The target was the KH-like domain of Der, a GTPase from Campylobacter lari. The site lay across a helix, the neighbouring strands and their loops, and it mixed exposed hydrophobic side chains with several lysines and arginines.

Target sequence: QKIPTAKLNALVEEATRAHPLPHDYGKLVKIYYAVQYDLAPPKIALIMNRPKALHFSYKRYLQNQIRKQFNFEGVPLIIVSRKKG

Starting design, a 67-residue minibinder: MSTKEKIEAKKRELQKQSNYLARVWMIAMKNPGNKKKEEKVDEADDEYNRIEDELLDLQDELRREQQ

In silico complex, binder last:
Amino acid sequence: QKIPTAKLNALVEEATRAHPLPHDYGKLVKIYYAVQYDLAPPKIALIMNRPKALHFSYKRYLQNQIRKQFNFEGVPLIIVSRKKG
Amino acid sequence: MSTKEKIEAKKRELQKQSNYLARVWMIAMKNPGNKKKEEKVDEADDEYNRIEDELLDLQDELRREQQ
């Protein structure tokens, strides 16, 4: 299943409002946007200023939020973090 | 090896890393709170990004060769 990019970004914004990202050594950690770029297995890239500051536990939280709105039952949903190019 | 051949080899490397990342992700999901397994996911994600950056560099090189 492919998630519409606008819906994906709205979901990520709501999720980060509900459970804010931590600061990394006093610096703001931001997700600029999200995009689904692979279907098998589905992968979502979070484009960030500090991708190494985003750990698995937060990616798990985001996966859970996505699964509430989109059916990926029985399919791994992988979240990666990437620095803005 | 030609740039096109290097790109194809790098795509295979990236797919192998993608499969590994999916596997360690599922292991960490099955073992909540296990820091070692969670760190493996973070490490695999970092390595995935390194390989993808290398692929993007090769693709840029090919475009330059074709202009």
């Amino acid at each position: 299943q492919k998630i519409p990019t606008a819906k994906l970004n709205a979901l990520v914004e709501e999720a980060t409002r509900a459970h804010p990202l931590p600061h990394d050594y006093g610096k703001l950690v931001k997700i600029y946007y999200a995009v689904q770029y692979d279907l098998a297995p589905p992968k979502i890239a979070l484009i960030m200023n500090r991708p190494k500051a985003l750990h698995f536990s937060y990616k798990r939280y985001l996966q859970n939020q996505i699964r509430k709105q989109f059916n990926f039952e029985g399919v791994p949903l992988i979240i990666v973090s990437r620095k803005k190019g | 090896m030609s740039t096109k051949e290097k790109i194809e080899a790098k795509k295979r490397e990236l797919q192998k890393q993608s499969n590994y990342l999916a596997r360690v992700w599922m292991i960490a999901m099955k073992n909540p709170g296990n820091k070692k397994k969670e760190e493996k996911v973070d490490e695999a994600d970092d390595e995935y990004n390194r390989i993808e950056d290398e692929l993007l560099d090769l693709q840029d090189e090919l475009r330059r060769e074709q202009q």

The binder met this site with two helices. Helix 1 lay against the target's K43, F56 and the stretch from P76 to I79, while helix 2 ran from the target's F56 and R60 past V80 and S81 to Y37 and R82. Each mutant carried one swap in the parent, meaning the best design up to that point. All structures and binding outcomes here were computed, and none was measured.

E38D shortened a glutamate on binder helix 2 that rested against the target's F56 and formed a salt bridge with its R60. The swap was predicted to weaken binding, and the mutant could not be placed on the target with confidence. Aspartate keeps the charge but is one methylene shorter, so it may have lacked the reach to serve both partners.

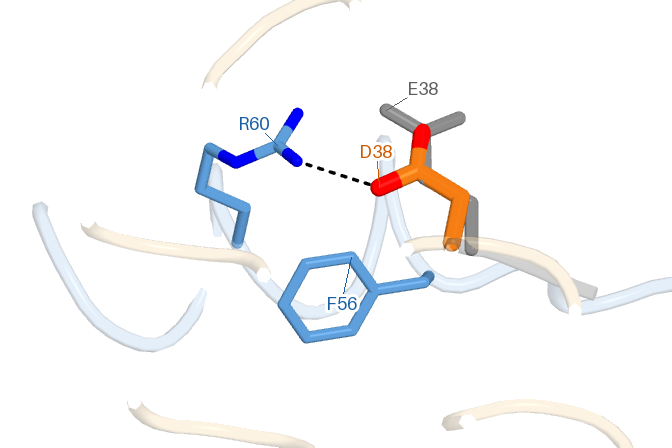
E38D beside target F56 and R60, with the old side chain in gray, the new one in orange and target residues in blue. These views use one predicted model apiece and draw its polar contacts as dashes; the description keeps to bonds found in a majority of the models.

W25M replaced the helix 1 tryptophan that lay against target residues F56, K59, I78 and I79. Predicted binding was reduced. No reliable model of the complex emerged, but a thin, flexible methionine probably could not fill the space between the target's helix and strand as the broad indole ring had.

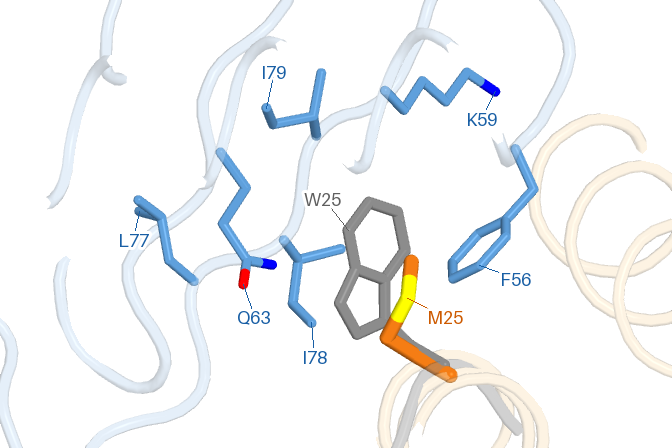
W25M laid onto the parent's pose, with target F56, K59, Q63, L77, I78 and I79.

V41L added a carbon to a helix 2 valine that touched the target's F56. This mutant came out behind in the prediction, and its placement was uncertain. Both side chains are hydrophobic, which points to shape as the problem: leucine extends further and may have crowded the aromatic ring.

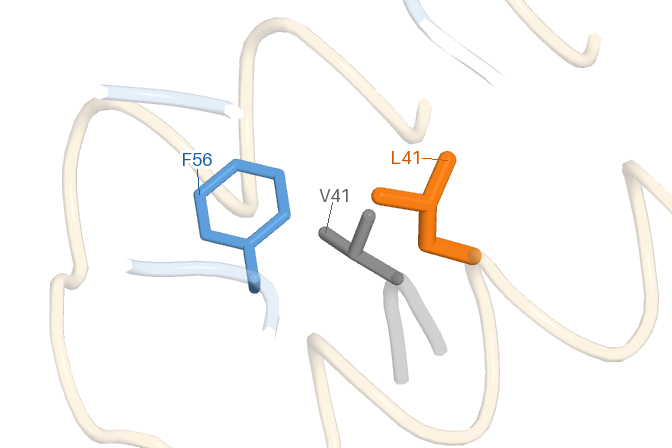
V41L next to target F56.

D46G removed a helix 2 side chain that leaned on the target's K52. Predicted binding was essentially unchanged, and the parent was kept. Glycine made no lasting contact with the target, while binder W25 gained one with target L77. The contact with K52 apparently counted for little, or its loss was offset.

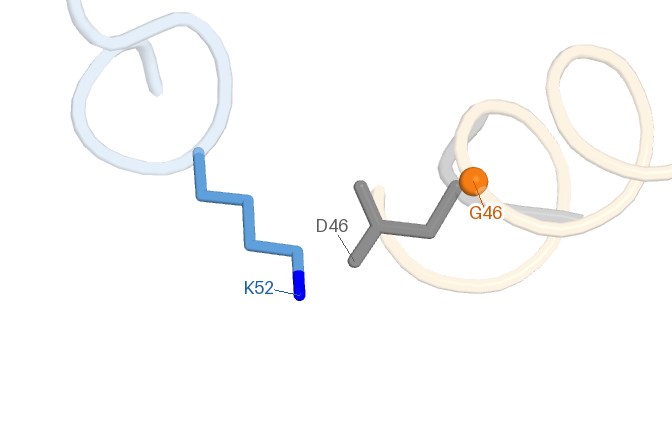
D46G next to target K52.

A28W put the largest side chain in place of a helix 1 alanine that sat against the target's F56. The mutant was predicted to bind much more weakly and had no well-defined docking position. The alanine probably marked a point of close approach, where an indole could not fit without pushing the two proteins apart.

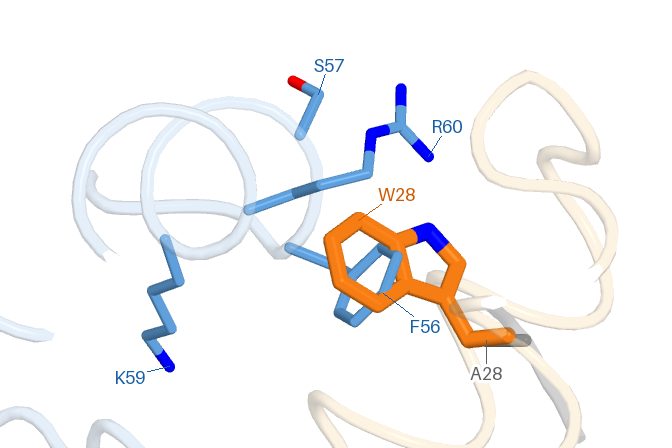
A28W laid onto the parent's pose, with target F56, S57, K59 and R60.

D42M changed a helix 2 aspartate that touched the target's H55 and hydrogen-bonded both to it and to the backbone of target F56. The swap was expected to hurt, and it left the modelled complex uncertain. Methionine cannot reproduce a carboxylate's hydrogen bonds, which may have helped to position this parent against the target helix.

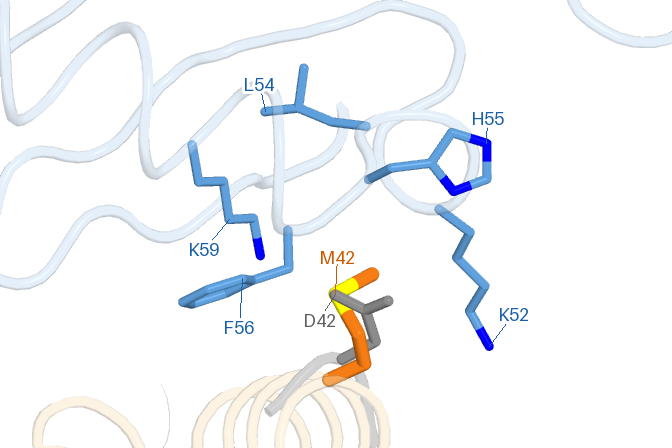
D42M among target K52, L54, H55, F56 and K59.

D45E lengthened a helix 2 aspartate that had three target partners: it formed a salt bridge with K59, lay against V80, and hydrogen-bonded to the backbone and side chain of S81. Predicted binding was improved, and this mutant became the parent. Glutamate kept all of those interactions, and binder Y48 gained a contact with target K43. The extra methylene may have let the helix sit more comfortably, although such similar contacts did not establish a cause.

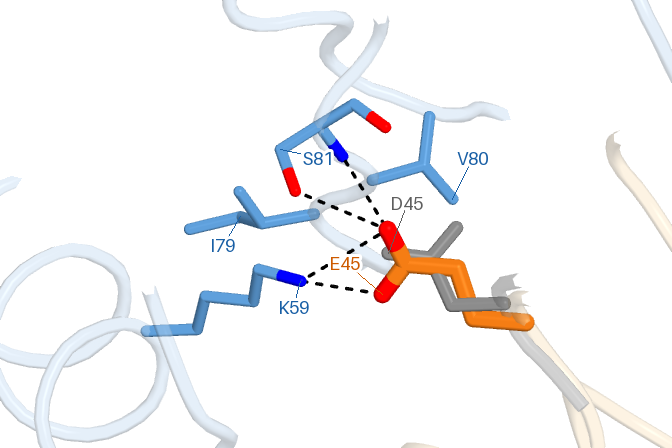
D45E with target K59, I79, V80 and S81.

K30A trimmed a helix 1 lysine that had no persistent contact with the target. The mutant came out about level in the prediction and was not carried forward. Alanine also stayed clear of the target, and a new contact between binder A22 and target I78 brought no evident benefit. Position 30 appeared to lie outside the interface.

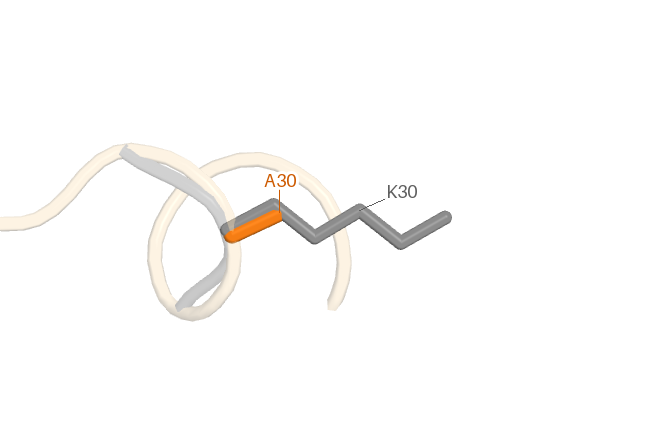
K30A, with no target residue close enough to be drawn.

E38R reversed the charge of the binder glutamate that touched target F56 and paired with target R60. Predicted binding was sharply reduced, and no dependable arrangement of the two chains was found. The likely reason was that a bulky positive side chain next to R60 turned an attraction into a repulsion.

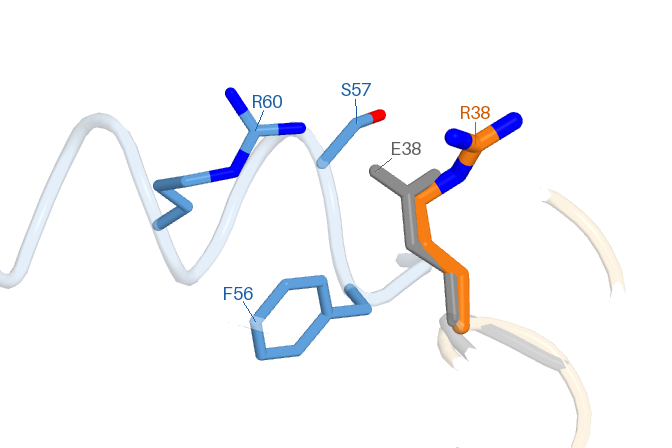
E38R laid onto the parent's pose, with target F56, S57 and R60.

E45S put a small hydroxyl side chain in place of the binder glutamate that engaged target K59, V80 and S81. The swap made little difference to predicted binding, so E45 stayed. Serine only grazed K59 and V80, but binder D42 gave up its packing against target H55 and formed a salt bridge with K59. Binder W25 also gained a hydrogen bond to target Q63 and a contact with target L77. These rearrangements may have made up for the lost carboxylate.

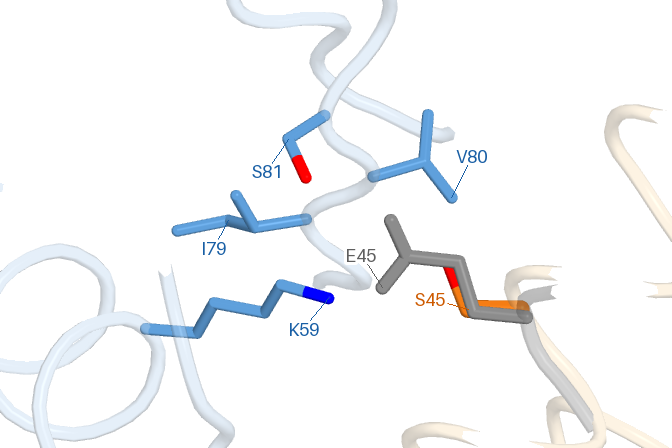
E45S with target K59, I79, V80 and S81.

M29D introduced a charge where a helix 1 methionine lay across the target's F56, R60 and Q63. The swap was predicted to weaken binding. The aspartate made a salt bridge and a backbone hydrogen bond with R60, but it no longer touched F56 or Q63, and binder E38 lost its own salt bridge to R60. The mutant seemed to have traded one ion pair for another while giving up hydrophobic cover on F56.

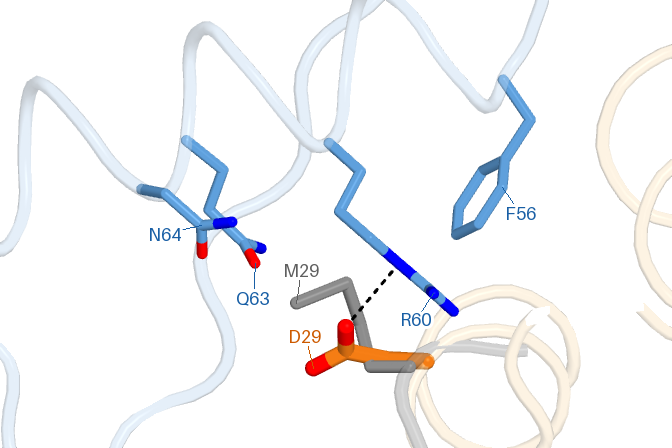
M29D with target F56, R60, Q63 and N64.

E38V placed a short hydrophobic residue where the binder's glutamate met target F56 and R60. The mutant was predicted to bind more weakly. Valine still touched F56, but the salt bridge was gone, and binder D42 lost contacts with target H55 and the F56 backbone. New contacts, including binder P32 with target R60 and binder D46 with target K52, evidently did not compensate. Together with E38D and E38R, this suggested that both length and negative charge mattered here.

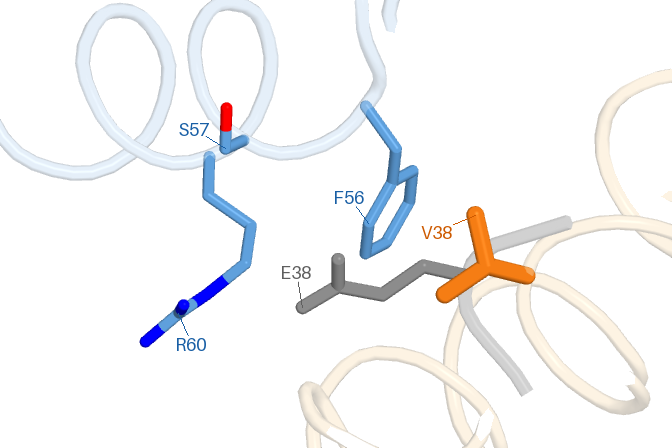
E38V with target F56, S57 and R60.

Y48F took the hydroxyl off a helix 2 tyrosine that, in this parent, rested on the target's K43. The mutant came out ahead in the prediction, making D45E/Y48F the parent. Phenylalanine touched target Y37 and L39 as well as K43. On helix 1, L14 reached target L39, and S18 added hydrogen bonds to target A40 and K43, although on helix 2 D42 lost contacts with target H55 and F56. Without a hydroxyl needing water or a polar partner, the ring probably settled more closely into this largely nonpolar patch.

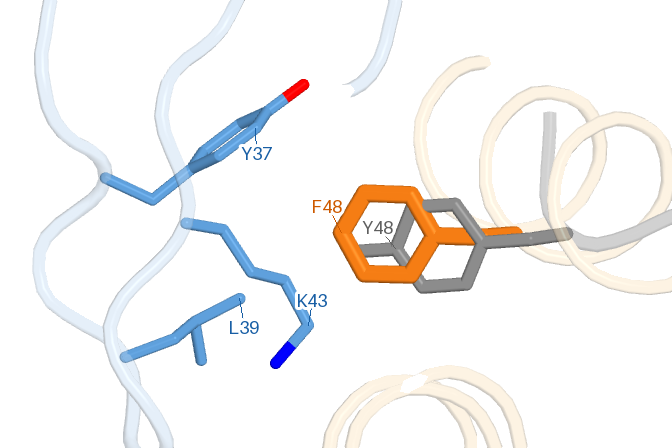
Y48F with target Y37, L39 and K43.

E52F replaced a helix 2 glutamate that lay against the target's Y37 and R82, hydrogen-bonding to the first and forming a salt bridge with the second. The swap was predicted to strengthen binding, and D45E/Y48F/E52F became the parent. Phenylalanine touched only Y37, while binder N49 stopped packing against R82 and binder S18 lost its backbone hydrogen bond to target K43. The contacts alone did not explain the gain. Possibly an aromatic ring on Y37, one turn from binder F48, was worth more than polar interactions exposed to water.

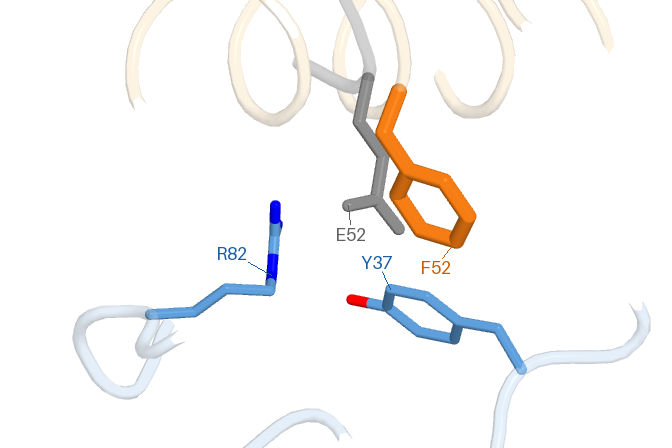
E52F with target Y37 and R82.

E45L put a hydrophobic side chain in place of the binder glutamate that bonded to target K59 and S81 and lay on V80. Predicted binding was greatly reduced. Leucine kept only the V80 contact, and binder W25 lost a hydrogen bond to the backbone of target L77. Since serine had been tolerated in an earlier parent, the missing charge was probably not the whole cause. Leucine may also have shut water away from K59 and S81 without offering them a partner.

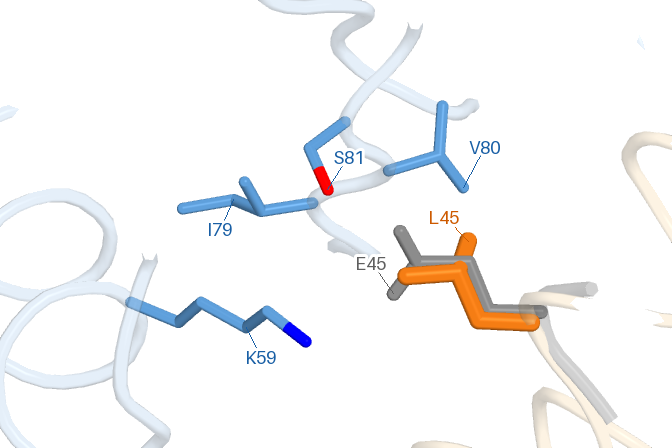
E45L with target K59, I79, V80 and S81.

E45D restored the starting residue at the same binder position, where glutamate contacted target K59, V80 and S81. This mutant came out far behind in the prediction. Aspartate held on to K59, V80 and the S81 backbone but missed the S81 side chain. Hydrogen bonds from binder W25 to target L77 and from binder N49 to target R82 also disappeared. A shorter carboxylate may have had to pull the binder out of position to reach its partners, a demand that neutral serine would not have made.

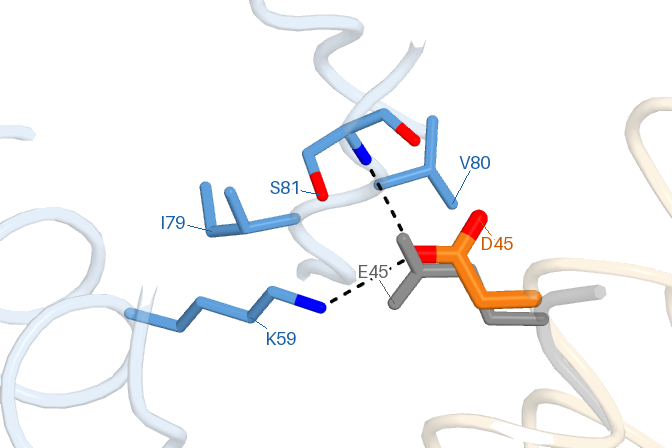
E45D with target K59, I79, V80 and S81.

A28L enlarged the helix 1 alanine, which in this parent touched target F56 and hydrogen-bonded through its backbone to target R60. The swap was expected to hurt binding. Leucine still met F56, and binder F48 gained a contact with target V80, but the bond to R60 was lost. Binder M29 also came off F56, and binder W25 lost its hydrogen bond to target L77. As with tryptophan, added bulk here probably displaced the neighbouring residues.

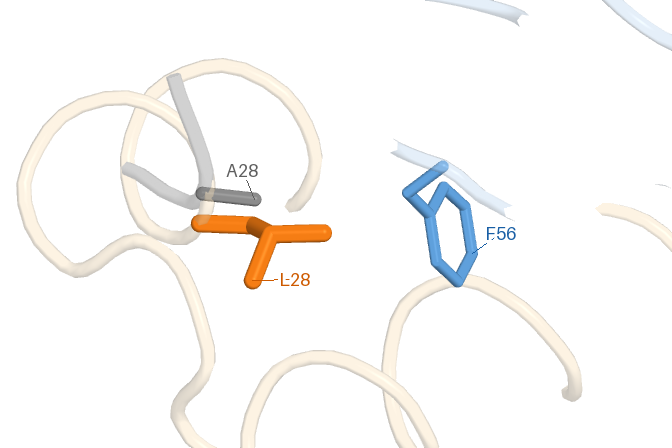
A28L next to target F56.

M26N exchanged a helix 1 methionine that lay on the target's P76 for a shorter, polar residue. Predicted binding was reduced. Asparagine made only glancing contact with P76, and the hydrogen bond from binder W25 to the target's L77 backbone was lost. The nonpolar proline ring was presumably better matched by a long hydrophobic side chain than by an amide.

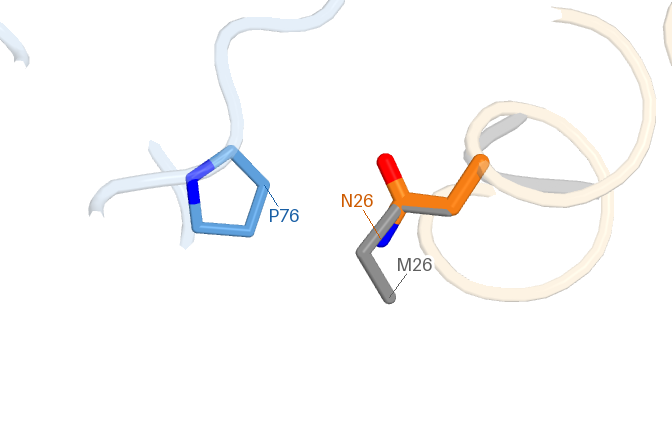
M26N next to target P76.

The best design overall was D45E/Y48F/E52F. It was predicted to bind far more tightly than the starting design, and its interface was modelled with confidence.

Final sequence: MSTKEKIEAKKRELQKQSNYLARVWMIAMKNPGNKKKEEKVDEAEDEFNRIFDELLDLQDELRREQQ

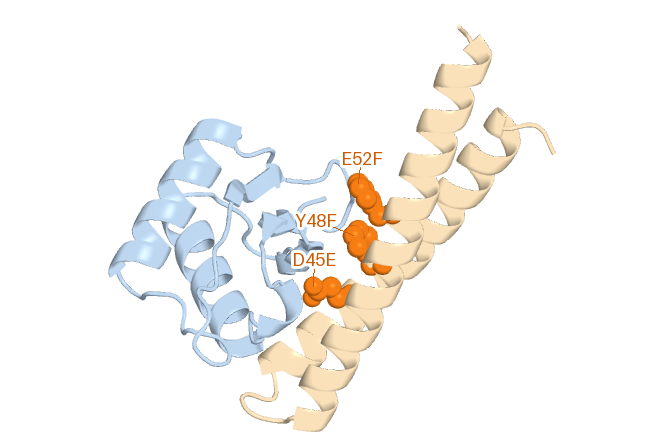
The whole final complex, with the target in pale blue, the binder in pale orange and the side chains that differ from the start as orange spheres.

Overall, the predictions favored a binder that closely surrounded the target's F56. That took a large aromatic residue at binder position 25, reaching across to target I78 and I79, together with alanine at 28, methionine at 29 and valine at 41. Nearby, methionine at binder position 26 suited target P76. At the other end of the site, phenylalanines at binder positions 48 and 52 were preferred to more polar residues over the target's Y37, L39 and K43.

Among the binder's polar positions, the predictions favored glutamate at 45, facing target K59 and S81, although serine matched it in one parent. They also favored glutamate at 38 and aspartate at 42, even though the final model showed neither the E38 salt bridge nor a steady D42 contact. Binder positions 30 and 46 tolerated smaller residues. The changes to avoid, by these predictions, were added bulk at 28 or 41, a smaller side chain at 25, short polar residues at 26 or 29, shortened acids at 38 or 45, hydrophobic replacements at 38, 42 or 45, and a positive charge facing the target's R60.